Interviewer: The target is a 3-hydroxylacyl-ACP dehydratase from Gammaproteobacteria: MLKDREALCALIPHAGDMCLIERVAEWDDKRIRCLSNTHLDPRHPLRRAGRLHAVHGIEYAAQAAALHGALLTGHRRNTPAATPGRLVAVRDVVFSAVRLDELAQTLVIEAERLIASGEGVIYRFSVGAGGRELLHGRLSVLGGSPPA

The starting design is a 74-residue minibinder: MPRKYTLRELIEMADFDPEPDKKNEKLRAIVPRLVLLALEQEGGKPVKLNGREVKRRKDFEDFAPFLSSYFFFF

Co-folded model of the target and the binder:
């Protein structure tokens, strides 16, 4: 289990303020739930003119999926992932919010692995706060193959 | 009743300015990526950004010469 943010951030190719996930609440072989309050930070690297646009919820979801993949690989090998994957597509993305920075509640990011085929993985994701959904969709990650 | 938006609609409403500085290097990398994701999702319909129509990746290469795989994941 991840115990601090530095250990969490080391599992994905983002460091410092671009590591948007603050905590893994739970995960298993199919899904992950992450938490973050970084949308409230006025120094958030993706804020523009003081606003954090809801499109950036996709980056939260992508980082949750990346973290899930890293945890699965580390669990099996007890080692960190060697090669990062890439977000290559999104599908069926629907937003119910325009901005994230106006929401006082913690972001809850969920990602569920639907299909893994070769080097590609498809996740269903959602981002919510205070029981309200802000966006959902699917994303595809390519690459990040474990060593043979 | 909350209105729902597509990725394209939200990008166009935000009307991102990809102007770089040290703090905005991350926006400079991520905004073209979001636009490319929207183009790929909706079959190449243009995205309006800063009064321009963006139809494909090369329409961005003048702004973001370092546009590569920004979202590196496991």
């Amino acid at each position: 289990m991840l115990k601090d943010r530095e250990a969490l951030c080391a599992l994905i190719p983002h460091a410092g303020d671009m590591c948007l996930i603050e905590r893994v609440a739970e995960w298993d072989d199919k899904r992950i739930r992450c938490l973050s309050n970084t949308h409230l930070d006025p120094r958030h690297p993706l804020r523009r003119a003081g606003r954090l646009h809801a499109v950036h919820g996709i980056e939260y979801a992508a980082q949750a999926a990346a973290l899930h993949g890293a945890l699965l690989t580390g669990h099996r090998r007890n080692t960190p992932a060697a090669t990062p994957g890439r977000l290559v597509a999104v599908r069926d993305v629907v937003f119910s919010a325009v901005r994230l920075d106006e929401l006082a509640q913690t972001l809850v990011i969920e990602a569920e692995r639907l299909i893994a085929s070769g080097e590609g993985v498809i996740y269903r994701f959602s981002v919510g706060a205070g029981g309200r959904e802000l966006l959902h969709g699917r994303l595809s990650v390519l690459g990040g193959s474990p060593p043979a | 009743m909350p209105r729902k938006y597509t990725l394209r609609e939200l990008i166009e409403m935000a009307d991102f300015d990809p102007e770089p500085d040290k703090k905005n290097e991350k926006l400079r990398a991520i905004v073209p990526r979001l636009v490319l994701l929207a183009l790929e999702q909706e079959g190449g319909k243009p995205v309006k950004l800063n009064g321009r129509e963006v139809k494909r990746r090369k329409d961005f290469e003048d702004f973001a010469p370092f546009l590569s795989s920004y979202f590196f994941f496991f």

Where do they meet?

Designer: Along the target's strand from Gly85 to Arg91, the following loop through Val98, and a helical patch around Val55. Binder Leu7, Leu10, Leu34 and Leu37 cover this largely hydrophobic surface, while binder Phe16 and Leu27 lie against the target loop bearing Arg48. Every structure and change in binding here is a prediction, not a measurement.

Interviewer: What does p.Ile30Val do in the binder's third helix?

Designer: It ranks about the same, so the starting design remains the parent, the one being mutated. Both side chains touch target Leu46, suggesting that isoleucine's extra carbon adds little.

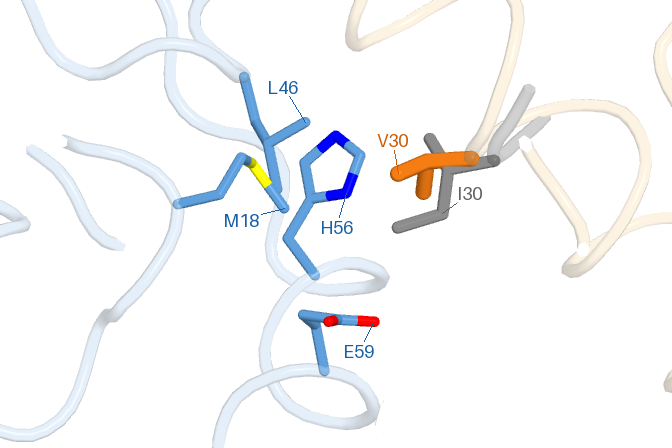
The p.Ile30Val site near target Leu46 and His56, with the old side chain gray, the new one orange and target residues blue. In every panel, a dashed line is a polar contact in that particular model; the text counts only contacts that most of the models share.

Interviewer: And p.Thr6Gln, in the opening loop?

Designer: Predicted affinity is essentially unchanged, and threonine stays. Either residue only grazes target Val93 and Phe95. Binder Leu7 loses its contact with target Val55, at no evident cost.

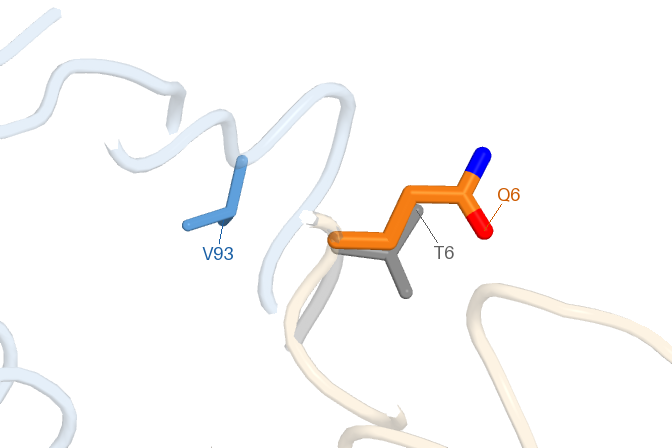
The p.Thr6Gln site beside target Val93.

Interviewer: How about p.Ile11Tyr + p.Phe74His?

Designer: That candidate ranks far worse and is dropped. In the parent, first-helix Ile11 brushes target Val55, while terminal Phe74 rests against target Ala66 and shares a backbone hydrogen bond with Gly85. The candidate cannot be placed reliably. Added bulk at 11 or polarity at 74 could be responsible.

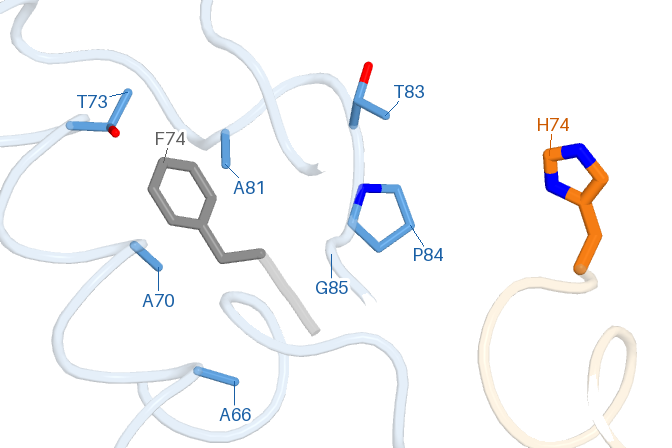
The p.Phe74His mutation laid onto the parent's pose, near target Ala66 and Gly85.

Interviewer: What happens with p.Tyr5Lys?

Designer: Predicted affinity decreases, so the parent stands. Lysine keeps this loop's backbone hydrogen bond to target Phe95 but loses tyrosine's contact with Val98. Binder Leu7 also leaves target Val55, so reduced hydrophobic contact is a plausible cause.

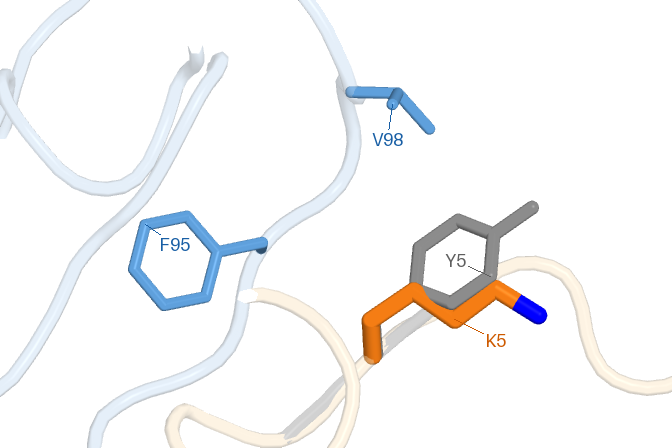
The p.Tyr5Lys site with target Phe95 and Val98.

Interviewer: And next door, p.Lys4Arg?

Designer: It comes out level and is not kept. Both long, positive side chains lie against target Val94. The binder's tail gains contacts with target Glu59, Ala65 and Gly85, without apparent benefit.

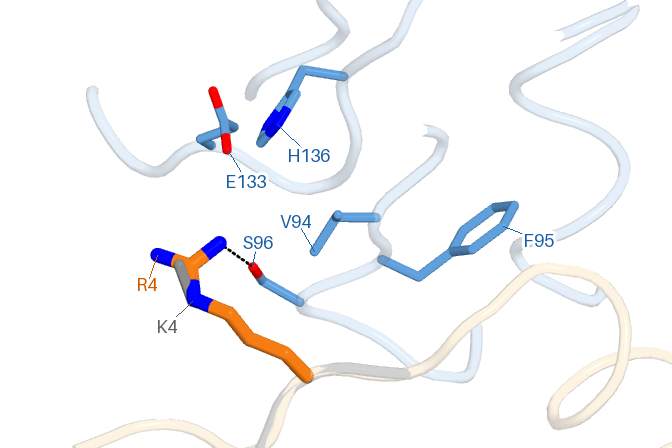
The p.Lys4Arg site near target Val94, Ser96 and Glu133.

Interviewer: What about p.Phe73Ile + p.Phe74Leu in that tail?

Designer: The ranking hardly moves, and both phenylalanines stay. Ile73 settles against target His14 and Ala66, which Phe73 only skims. Leu74 exchanges target Ala66 and Gly85 for contact and a backbone hydrogen bond with His14. The tail seems to have comparable alternative arrangements.

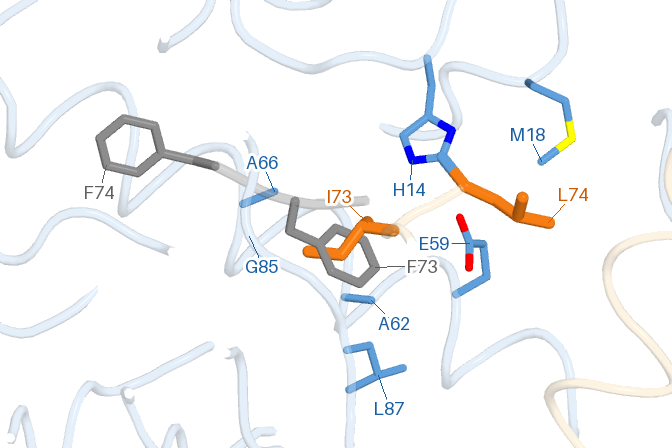
The p.Phe73Ile + p.Phe74Leu sites near target His14 and Ala66, with the parent laid onto the new pose.

Interviewer: How does p.Leu10Phe fare in the first helix?

Designer: It comes out far behind in the prediction and is discarded. Leu10 nestles among target Ala54, Val55, Phe95 and Val98, whereas phenylalanine yields no trustworthy pose. A rigid ring is probably too bulky for that space.

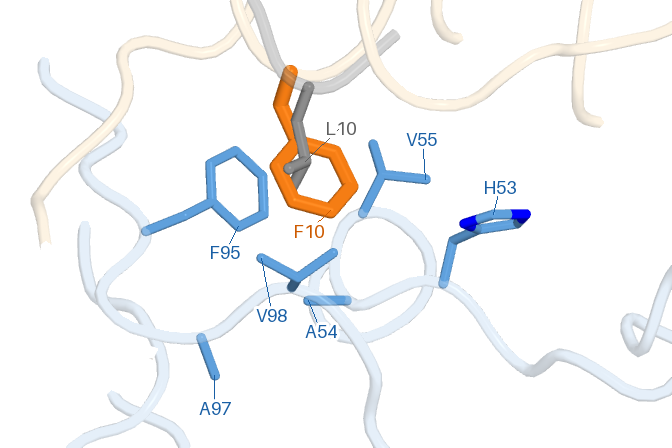
The p.Leu10Phe site among target Ala54, Val55, Phe95 and Val98.

Interviewer: And p.Phe16Asp, in the following loop?

Designer: Predicted affinity decreases sharply, so phenylalanine stays. Its ring lies against target Arg48, His53 and Val55, and with aspartate the binder's placement becomes uncertain. Despite the nearby arginine, this spot appears to need nonpolar surface more than negative charge.

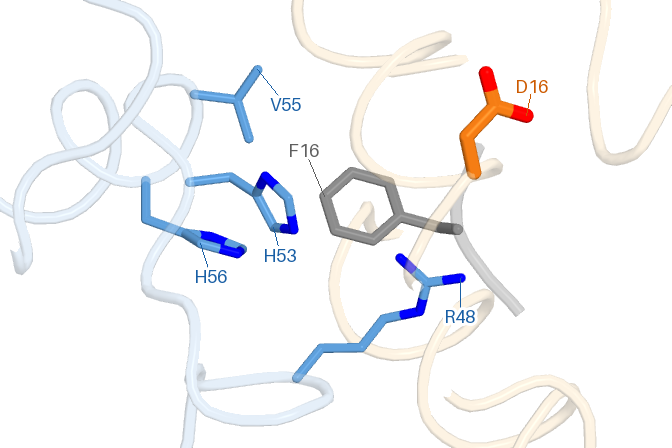
The p.Phe16Asp mutation laid onto the parent's pose, near target Arg48, His53 and Val55.

Interviewer: What does p.Gln41Glu do in the third helix?

Designer: Predicted affinity increases, making this the new parent. Glutamine only brushes the target from Val90 to Val93. Glutamate fits against Val90, Arg91 and Val93 and hydrogen-bonds to the backbone of Asp92 and Val93. Both carboxylate oxygens accept hydrogen bonds, which likely suits the backbone NH groups where the strand ends.

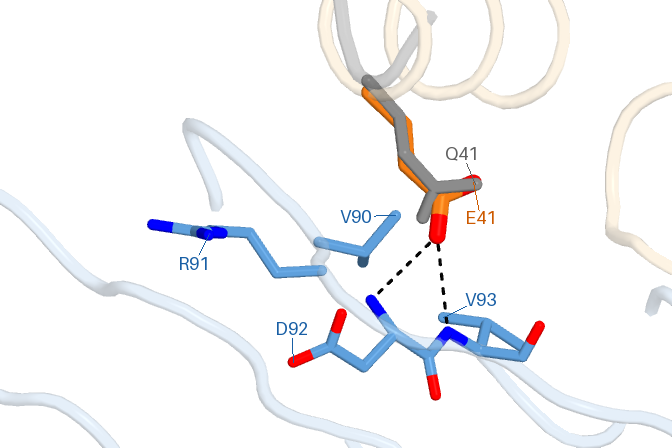
The p.Gln41Glu site beside target Val90, Arg91, Asp92 and Val93.

Interviewer: Then p.Thr6Met + p.Leu27Val, both in loops?

Designer: The pair ranks worse and is set aside. Met6 remains peripheral, while Val27 touches target Met18, Pro45 and Leu46 but lacks leucine's contact with Arg48. The binder's first helix also loses contacts with target Ala54 and Val98 and a hydrogen bond to Arg48. That loosening may matter, though neither mutation can be blamed alone.

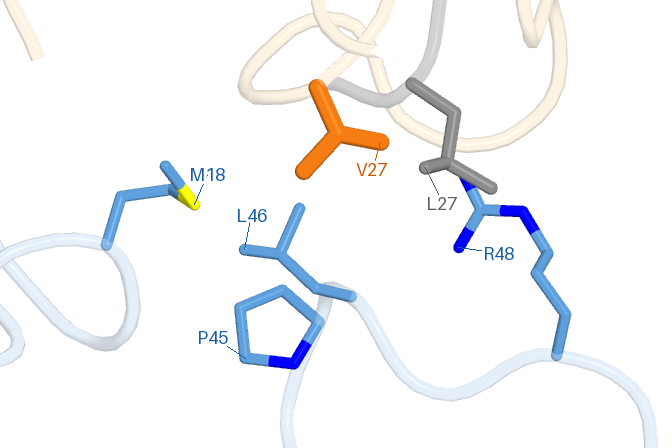
The p.Leu27Val site near target Pro45, Leu46 and Arg48, with the parent laid onto the new pose.

Interviewer: What about p.Pro20Glu in the second helix?

Designer: It comes out ahead in the prediction and is carried forward. Contacts don't explain this: neither residue steadily touches the target, and binder Lys4 loses a hydrogen bond to target Ser96. Replacing proline may ease the helix's geometry.

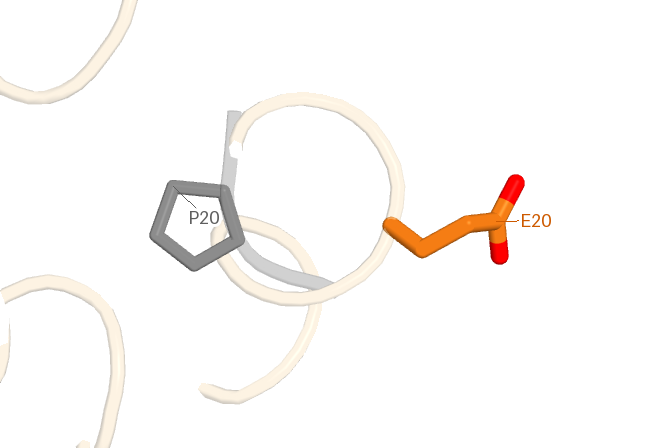
The p.Pro20Glu site, with the parent laid onto the new pose and no target residue close enough to draw.

Interviewer: And p.Leu10Met + p.Phe16Leu?

Designer: This candidate ranks better and becomes the parent. Met10 keeps target Ala54, Phe95 and Val98 while releasing His53 and Val55. Leu16 keeps target Arg48 and trades Val55 for His53. Flexible methionine may fit where a ring cannot, and leucine stays nonpolar, unlike aspartate, but their contributions cannot be separated.

Elsewhere, binder Leu7, Glu20 and Leu27 gain target Val93, Arg48 and Pro45, respectively. Binder Tyr5 leaves target Val98, and the backbone bonds from binder Ala14 and Asp15 to target Arg48 disappear.

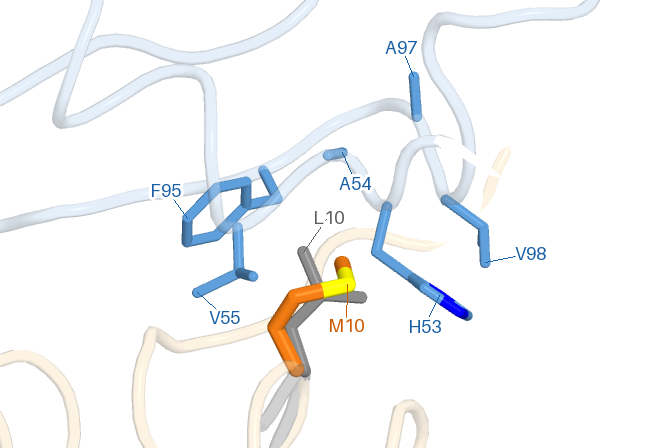
The p.Leu10Met site among target Ala54, Phe95 and Val98.

Interviewer: How does p.Phe63Ala do in the fourth helix?

Designer: It ranks far worse and is rejected. Neither residue has a steady target contact, yet the binder shifts. Its Leu7, Glu20 and Leu27 lose those new contacts, although its Lys26 gains a salt bridge with target Asp17. Phe63 probably supports the binder's own fold.

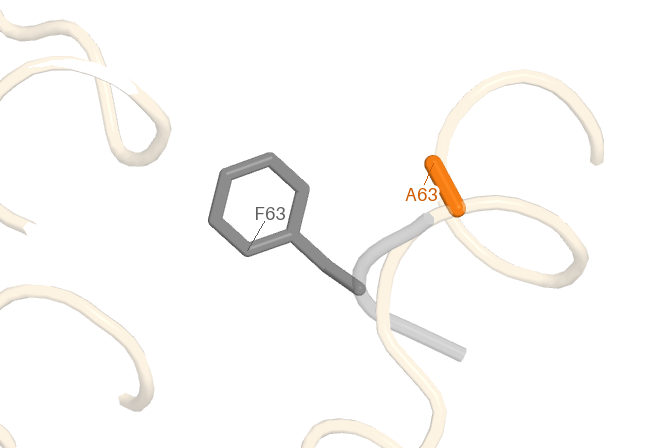
The p.Phe63Ala site, with the parent laid onto the new pose and no target residue in range.

Interviewer: What comes of p.Tyr5Lys + p.Met13Ile?

Designer: Predicted affinity increases, and both are kept. Lys5 preserves the backbone bond to target Phe95, while first-helix Ile13 touches target Val98 more faintly than methionine. Binder Leu7 regains target Val55, and binder Phe72 forms a backbone hydrogen bond with target Leu87, though the tail's Phe74 leaves target His14.

Lysine alone ranks worse in the starting design, but this parent's Tyr5 already lacks the Val98 contact, so there may be less to lose. The gain belongs to the pair.

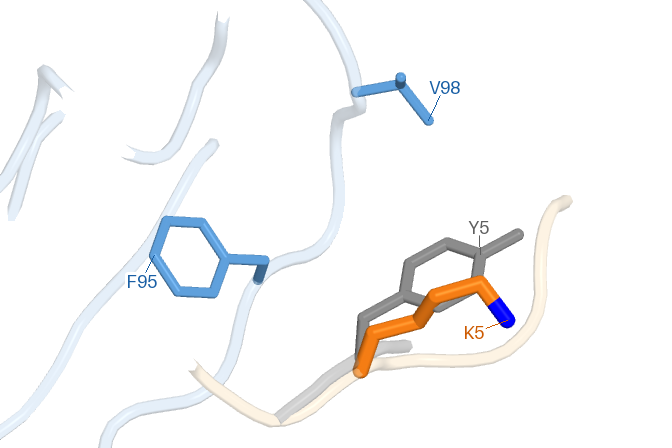
The p.Tyr5Lys site beside target Phe95 and Val98.

Interviewer: And the loop mutations p.Leu16Phe + p.Arg28Gly?

Designer: They fall far behind in the prediction, and neither is kept. Position 16 switches from target Arg48 to Val55, and Gly28 grazes target His14 and Glu59, where arginine has no steady contact. The pose moves, and binder Leu7 loses target Val55, Ile58 and Val93. Earlier parents tolerate Phe16, so glycine's flexibility or the changed surroundings could be responsible.

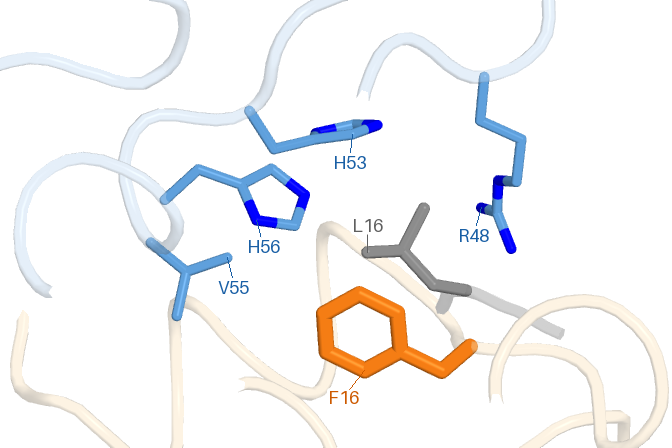
The p.Leu16Phe site near target Arg48, His53 and Val55.

Interviewer: What about p.Lys23Gly in the second helix?

Designer: Predicted affinity decreases, so lysine stays. Neither residue holds a target contact, but binder Leu7, Glu20 and Leu27 lose target Val93, Arg48 and Pro45, even as binder Asp15 regains its backbone bond to Arg48. Glycine may loosen the helix and displace its neighbors.

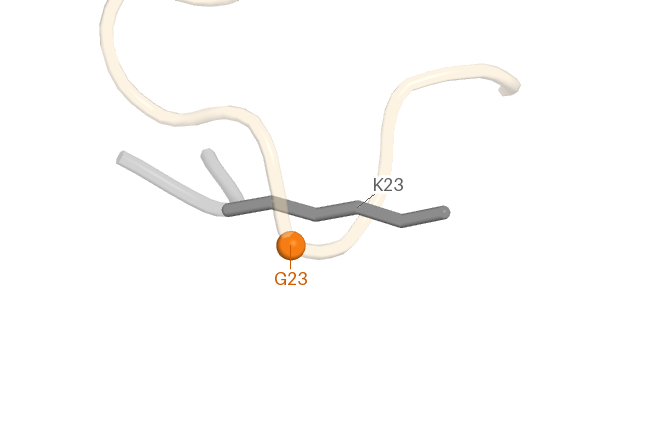
The p.Lys23Gly site, with no target residue near enough to show.

Interviewer: And p.Ser69Arg, in the tail?

Designer: It ties with the parent, near enough, and is not adopted. Serine skims target Arg86, while arginine finds no steady partner. Binder Phe72 and Phe74 gain target Arg86 and Ala66, but the backbone bond to target Leu87 goes, perhaps an even trade.

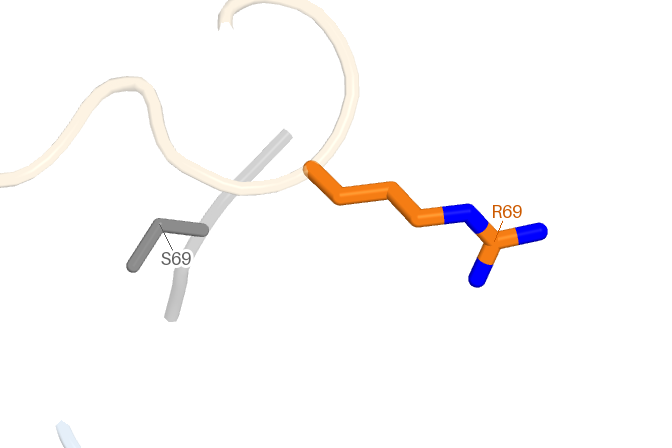
The p.Ser69Arg site, with no target residue close enough to draw.

Interviewer: Which design ranks best overall?

Designer: The one carrying p.Tyr5Lys + p.Leu10Met + p.Met13Ile + p.Phe16Leu + p.Pro20Glu + p.Gln41Glu: MPRKKTLREMIEIADLDPEEDKKNEKLRAIVPRLVLLALEEEGGKPVKLNGREVKRRKDFEDFAPFLSSYFFFF

It ranks far better than the start, and its interface is predicted with confidence.

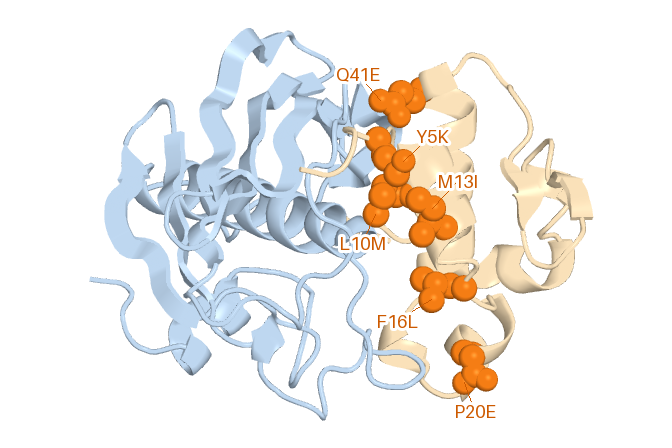
The final complex, with the target pale blue, the binder pale orange and the mutated side chains as orange spheres.

Interviewer: So what does this target want from a binder?

Designer: The predictions favor aliphatic side chains at binder positions 7, 10, 34 and 37, covering target Val55, Ile58, Phe95, Val98 and the strand around Ala89. They favor methionine at 10 together with leucine at 16, and glutamate at 41 to bond with the backbone of target Asp92 and Val93.

Around that core, binder residues 5 and 72 pair backbones with target Phe95 and Leu87. Binder Asp21 and Glu40 form salt bridges with target Arg48 and Arg91, though no candidate tests those charges.

The predictions argue against a ring at 10, aspartate at 16, glycine at 23 and trimming Phe63 to alanine. Those last two positions lie off the interface, which suggests that holding the binder's shape matters too.